Student: The target is an ABC transporter from Comamonas, possibly just one domain: MHKQHEHHVQPEMAWTDLWPVNAPARATGWSETLPPGLCVVVDDTGDEAARWMPVLAGHALPTHGQVRCAGVCSQEDPQAYTDQVYWHNPRQPLHDREMSAQQWLQTLASHWPNWSDADCRQHCEGFALQTHLSKPLWHLSTGSLRKLGLVAALCSGARLTLIEEPIAGLDSDGIHYLCQALDALEDRLADPAQPPRWVLVAHWEPLPHVLWDEVLAFPLLPEADSAPQAGPGDLHRQQNLLFDENP
The starting minibinder is: GISITYLFWMGAKYVTTPEDFADLLKDLSKKHSSKEYEDFYDDNYETLKKLFKRMLEEHGLDTSIDFDEAVN

A model of the two together, with the target as the first chain:
């Protein structure tokens, strides 16, 4: 028997034979093993991310297959899996929040052990959010809320960060800054001295000015003439505040 | 349609030498309009150089090899 601490098991982000909906008879699901880094997952239809991301985030169970992040399988230990995942889903807005944007970021900073305050200040400046930080969340425009959510995603330090609709609601300056920030984040993800992390961005094409460590495409799910089926959907709505999902 | 940027990154998975890198860019330039290729190249110039250098390092190649000389 090998002593566990004398052999380094390479951490992984991987899934095997994955289906978020009922699989066709004898069909093989989606399998990937990702090295740490920045990955774009191309959504050709614009509809596939919504069906796949809840399963990758551990917020919905796959109908088939398994997903594992850094030694934790989502079906075997759902809480431990979701504790590793920051999921930026702008379809889940931060409505009805009286806390300020600054307070919201501080709450996340206290929750995520690897949160970067320095990055948070930098990204708030890059998205020009400084004058909005003292405002309650309900005062912020949709675009400012999306930028704020992106700041949190970029700063969380989560083992797995999932970003959907990265440029939705952003002006050209915001899109340009986001690409710059993702490229800078990739430098850290690629550093072998850093703890391994995975950042997956769902978009219709790879964003420019960004070095992508991996490019994937969401598989197209079975054709419409099949029997009606329920996808996993948004079983666990995420407000981008984990304590709303966790407590 | 399929964007030139997507095709580049899909092909980049298989690039292991400066010649592979140059061939990928040449293939893209032949399959797309001059404007589309020039826009892609100009928009991503610094990223392409960064990837080229990382490829050299990953494969134990001479890191002094110049990107512009290899691909132009």

Tutor: Every structure and outcome here is a computed prediction, not a measurement.

Student: What do the binder edits W9->Y, D43->L and T47->L do together?

Tutor: Predicted affinity is far lower. In the parent sequence, W9 on helix 1 lies against target P206, L211, W212 and V215. On helix 3, D43's backbone hydrogen-bonds to target H209, and T47 touches L211. The mutant has no reliable pose, and no single edit can be blamed.

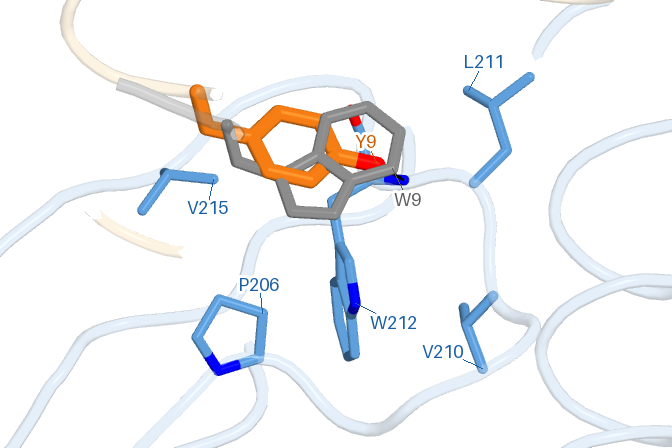
W9->Y near target P206, L211, W212 and V215, with the old side chain gray, the new orange and target residues blue. In every panel, a dashed line is a polar contact in that particular model; only those that persist from model to model count as bonds in the text.

Student: What about K13->Y?

Tutor: The modelled interface deteriorates sharply. Binder K13, on helix 1, rests against target V215 and hydrogen-bonds to its backbone. With tyrosine, no dependable pose emerges; perhaps a rigid ring cannot replace lysine's flexible, charged reach.

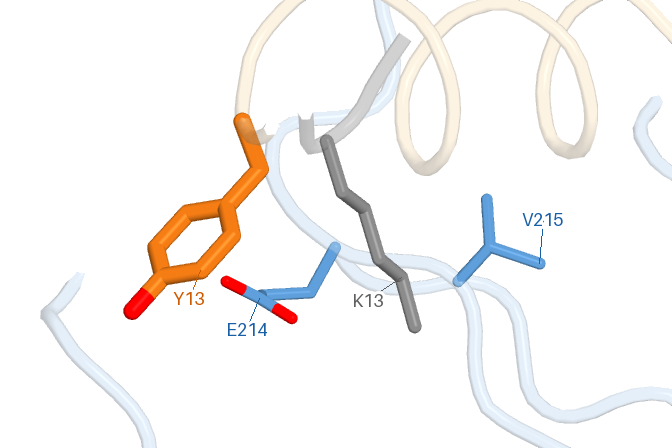
K13->Y, overlaid on the parent's pose, near target E214 and V215.

Student: And K50->D?

Tutor: Much lower predicted affinity. Binder K50, on helix 3, forms salt bridges with target D183, E186 and D187 and touches L211. Aspartate's negative charge probably repels that acidic patch, and the mutant cannot be placed reliably.

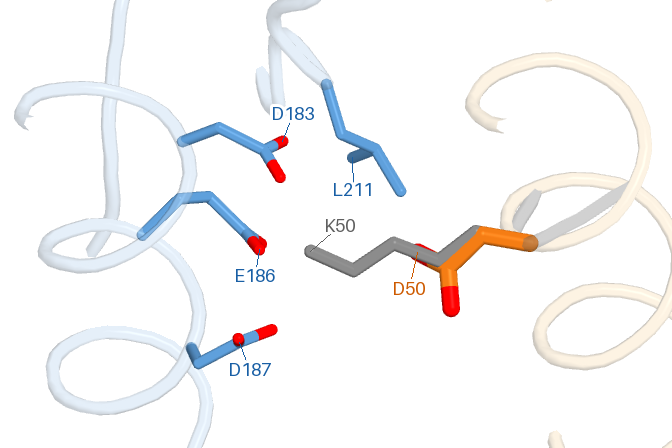
K50->D, overlaid on the parent's pose, near target D183, E186 and D187.

Student: Suppose we combine T5->S, W9->R and K50->Q?

Tutor: The modelled interface deteriorates badly, leaving no trustworthy pose. Serine lacks the methyl of binder T5, which meets target P206 from helix 1. Arginine brings charge to a nonpolar patch, and glutamine cannot form salt bridges. Any of these could contribute.

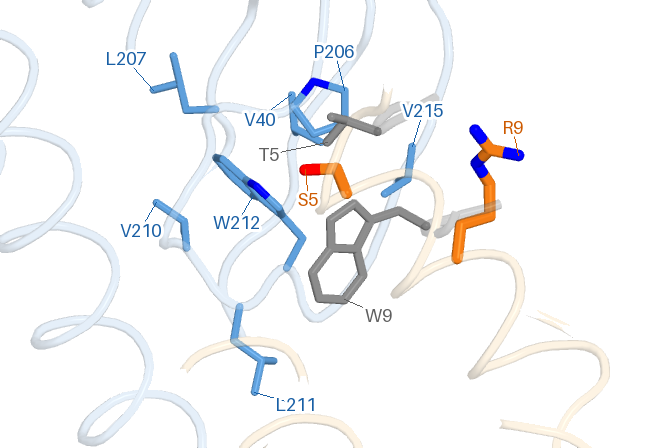
W9->R and T5->S, overlaid on the parent's pose, near target P206, W212 and V215.

Student: How does W9->L fare?

Tutor: Predicted affinity is far lower, and the pose is uncertain. Leucine is hydrophobic too, but may be too small to cover the target surface from P206 to V215 as tryptophan does.

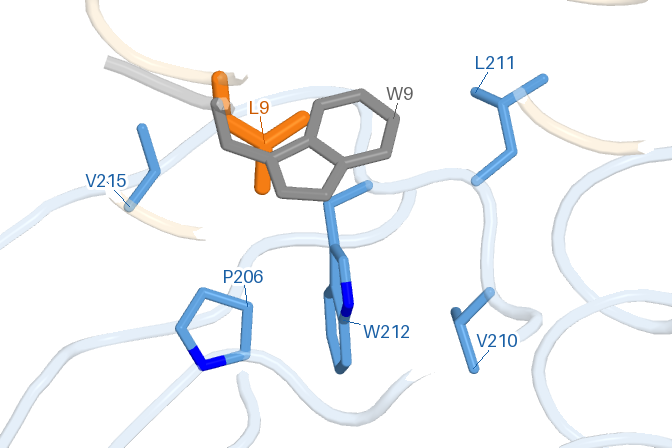
W9->L near target P206, L211, W212 and V215.

Student: What happens with I2->Y?

Tutor: The modelled interface improves. Binder I2, in the N-terminal loop, has no lasting target contact, whereas tyrosine reaches target D44, plausibly extending the interface. This mutant becomes the parent sequence.

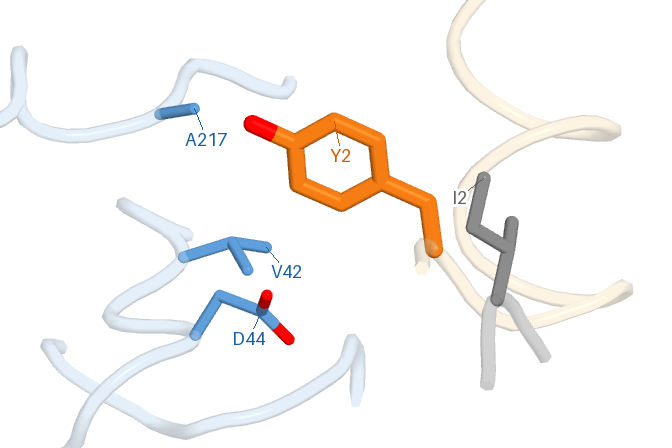
I2->Y near target V42, D44 and A217.

Student: And E58->R?

Tutor: Predicted affinity is essentially unchanged. Binder E58, on helix 3, only grazes target M1. Arginine forms a salt bridge with target D213, and binder K50 gains a hydrogen bond to D183's backbone. The contacts don't explain the lack of benefit. E58 stays.

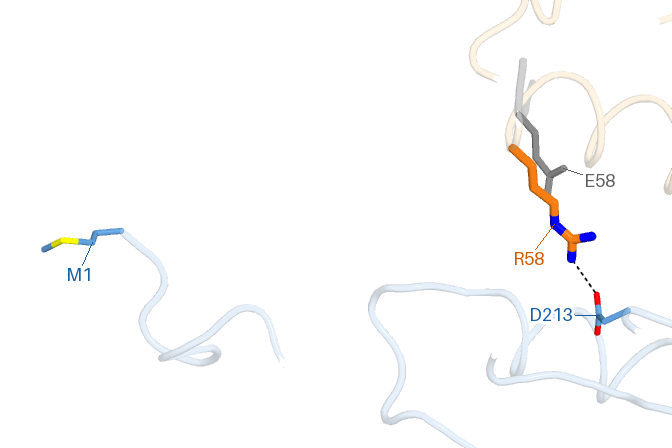
E58->R near target M1 and D213.

Student: What does L51->Q do?

Tutor: The modelled interface holds about level. Glutamine, like leucine, leans from helix 3 onto target L211. Binder R54 gains a hydrogen bond to target W212's backbone, but the binder's N44, T47 and K50 lose their links to H209, L211 and E186, respectively. These shifts may cancel. L51 stays.

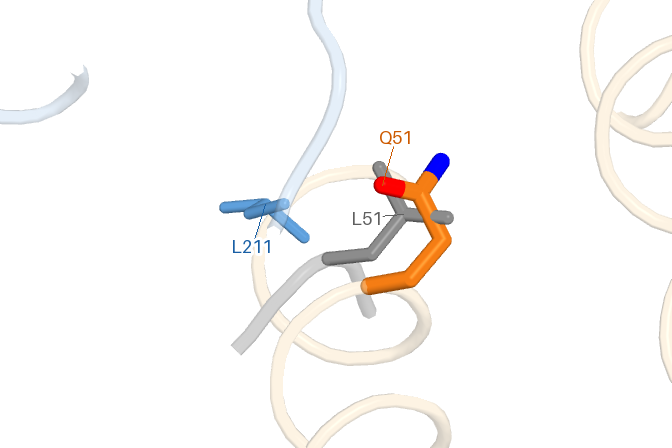
L51->Q beside target L211.

Student: How about K13->S?

Tutor: Predicted affinity is much lower. In this parent sequence, K13 forms a salt bridge with target E214 and hydrogen-bonds to V215's backbone. Serine holds no stable contact. Together with the tyrosine mutant, this suggests the position needs length and positive charge.

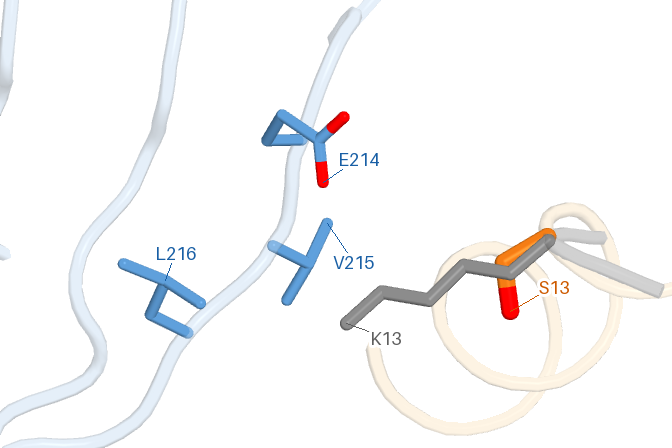
K13->S near target E214, V215 and L216.

Student: What about W9->Y alone?

Tutor: Predicted affinity is higher, and the edit joins the parent sequence. Tyrosine gives up tryptophan's contacts with target P206 and L211 here, but keeps W212 and V215 and hydrogen-bonds to the backbones of V210 and W212. An aromatic ring with a hydroxyl seems to suit this nonpolar patch edged with backbone groups, although binder K13 loses its V215 hydrogen bond and K50 its E186 salt bridge. The earlier drop with tyrosine therefore probably involved the accompanying edits.

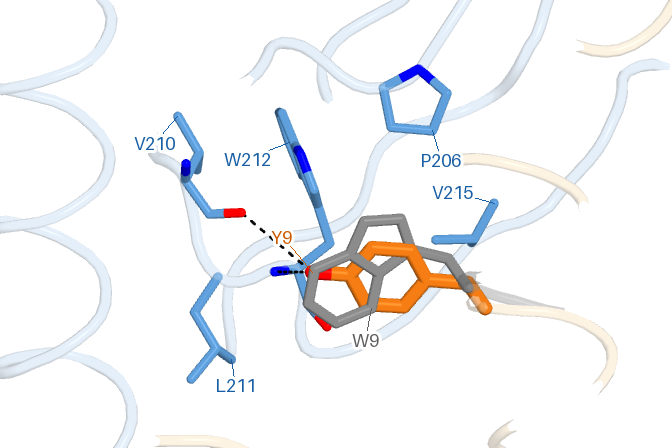
W9->Y near target V210, W212 and V215.

Student: And Y9->F, M10->L and N44->K together?

Tutor: The modelled interface deteriorates severely, with no credible pose. Phenylalanine lacks Y9's hydroxyl, leucine reshapes binder M10's contact from helix 1 to target V215, and lysine replaces binder N44, which hydrogen-bonds from helix 3 to target H209's backbone. Their effects cannot be separated.

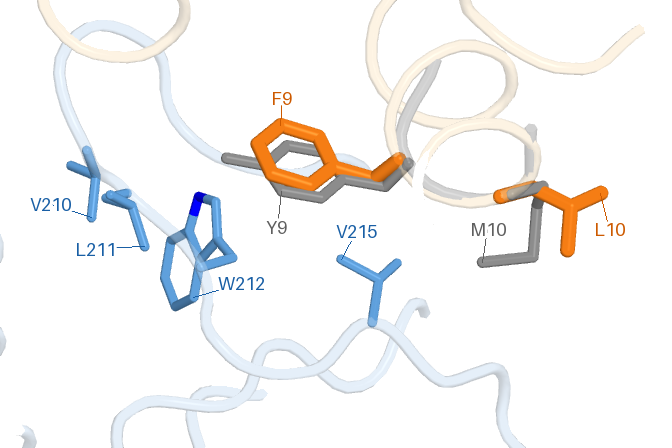
Y9->F and M10->L, overlaid on the parent's pose, near target V210, W212 and V215.

Student: What comes of N44->D, L51->F and R54->K?

Tutor: Far lower predicted affinity, without a reliable pose. Aspartate lacks asparagine's hydrogen-bond donor, and phenylalanine may crowd target L211. Lysine shortens binder R54, which touches L211 and pairs with target E186, D187 and D213 from helix 3. This mutant cannot show which matters.

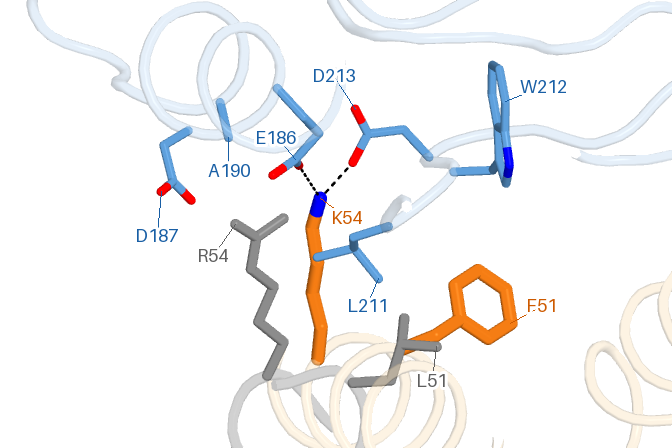
R54->K and L51->F near target E186, D187, L211 and D213.

Student: How about T47->A, L48->M and K50->R?

Tutor: The modelled interface improves, so all three enter the parent sequence. Alanine retains threonine's contact with target L211, while position 48, also on helix 3, has no persistent contact either way. Arginine keeps L211 and pairs with target D183 and E186, where lysine paired with D183 and D187. Binder N44 loses its H209 bond and R54 its L211 contact. Arginine's broad charged tip may suit the acidic patch, but the credit belongs to the combination.

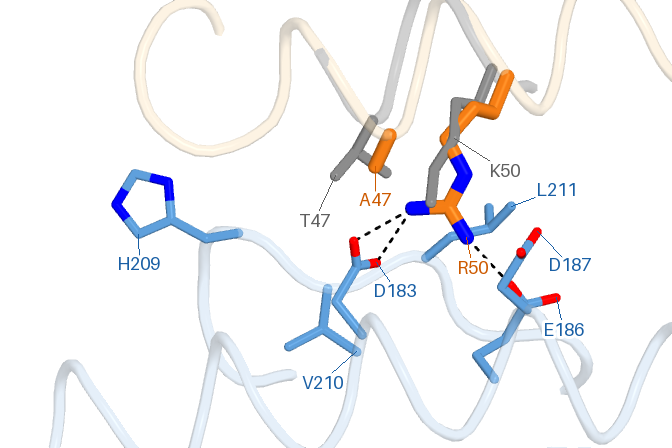
K50->R and T47->A near target D183, E186, D187 and L211.

Student: And R54->K by itself?

Tutor: Predicted affinity barely moves. Lysine keeps the salt bridges with target E186 and D213, loses D187 and touches L211. Either positive side chain seems adequate, so this edit alone probably doesn't explain the earlier drop. R54 stays.

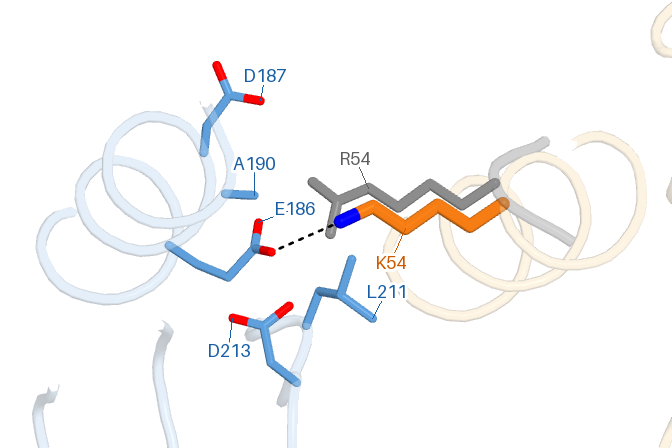
R54->K near target E186, D187, L211 and D213.

Student: What does Y2->I do?

Tutor: The modelled interface fares about the same. Binder Y2 now rests against target V42, D44 and A217, and isoleucine holds none of these contacts. Why that costs so little is unclear, and it tempers tyrosine's earlier gain. Y2 stays.

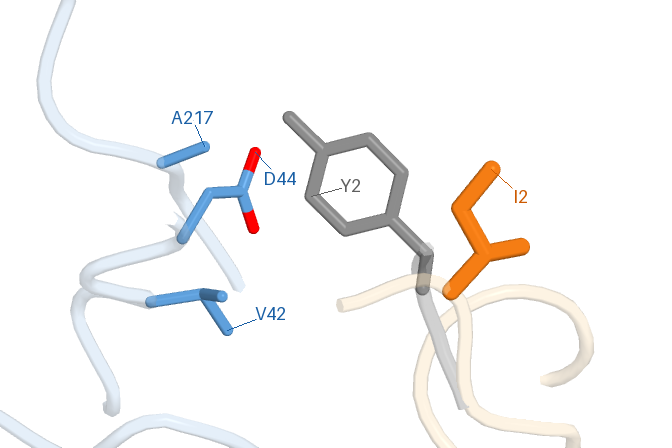
Y2->I near target V42, D44 and A217.

Student: Which design is best overall?

Tutor: The one carrying I2->Y, W9->Y, T47->A, L48->M and K50->R, with far higher predicted affinity than the start and a confidently modelled interface: GYSITYLFYMGAKYVTTPEDFADLLKDLSKKHSSKEYEDFYDDNYEAMKRLFKRMLEEHGLDTSIDFDEAVN

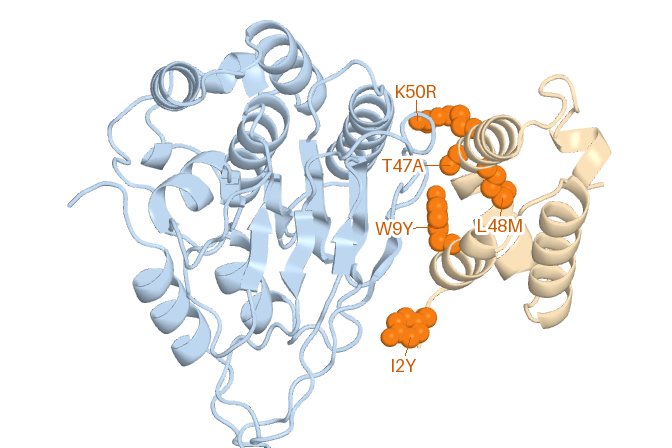
The final complex, with the target pale blue, the binder pale orange and changed side chains as orange spheres.

Student: What does this target want from a binder?

Tutor: The predictions favor nonpolar cover for target P206, L211, W212 and V215, with positive charge facing the nearby acidic residues.

On binder helix 1, position 9 favors an aromatic side chain, especially tyrosine, which also hydrogen-bonds to target backbone. T5, Y6 and M10 cover target P206, V42 and V215, though none is tested alone. Lysine is preferred at 13, even without a steady contact in the final model. In the loop, Y2 adds contacts but appears dispensable.

On helix 3, binder D43's backbone holds target H209, while A47 and L51 meet L211, with glutamine tolerated at 51. Positions 50 and 54 favor arginine or lysine, facing target D183, E186, D187 and D213; extra positive charge at 58 brings no clear predicted gain.

The predictions argue against leucine at binder position 9, serine or tyrosine at 13, and aspartate at 50.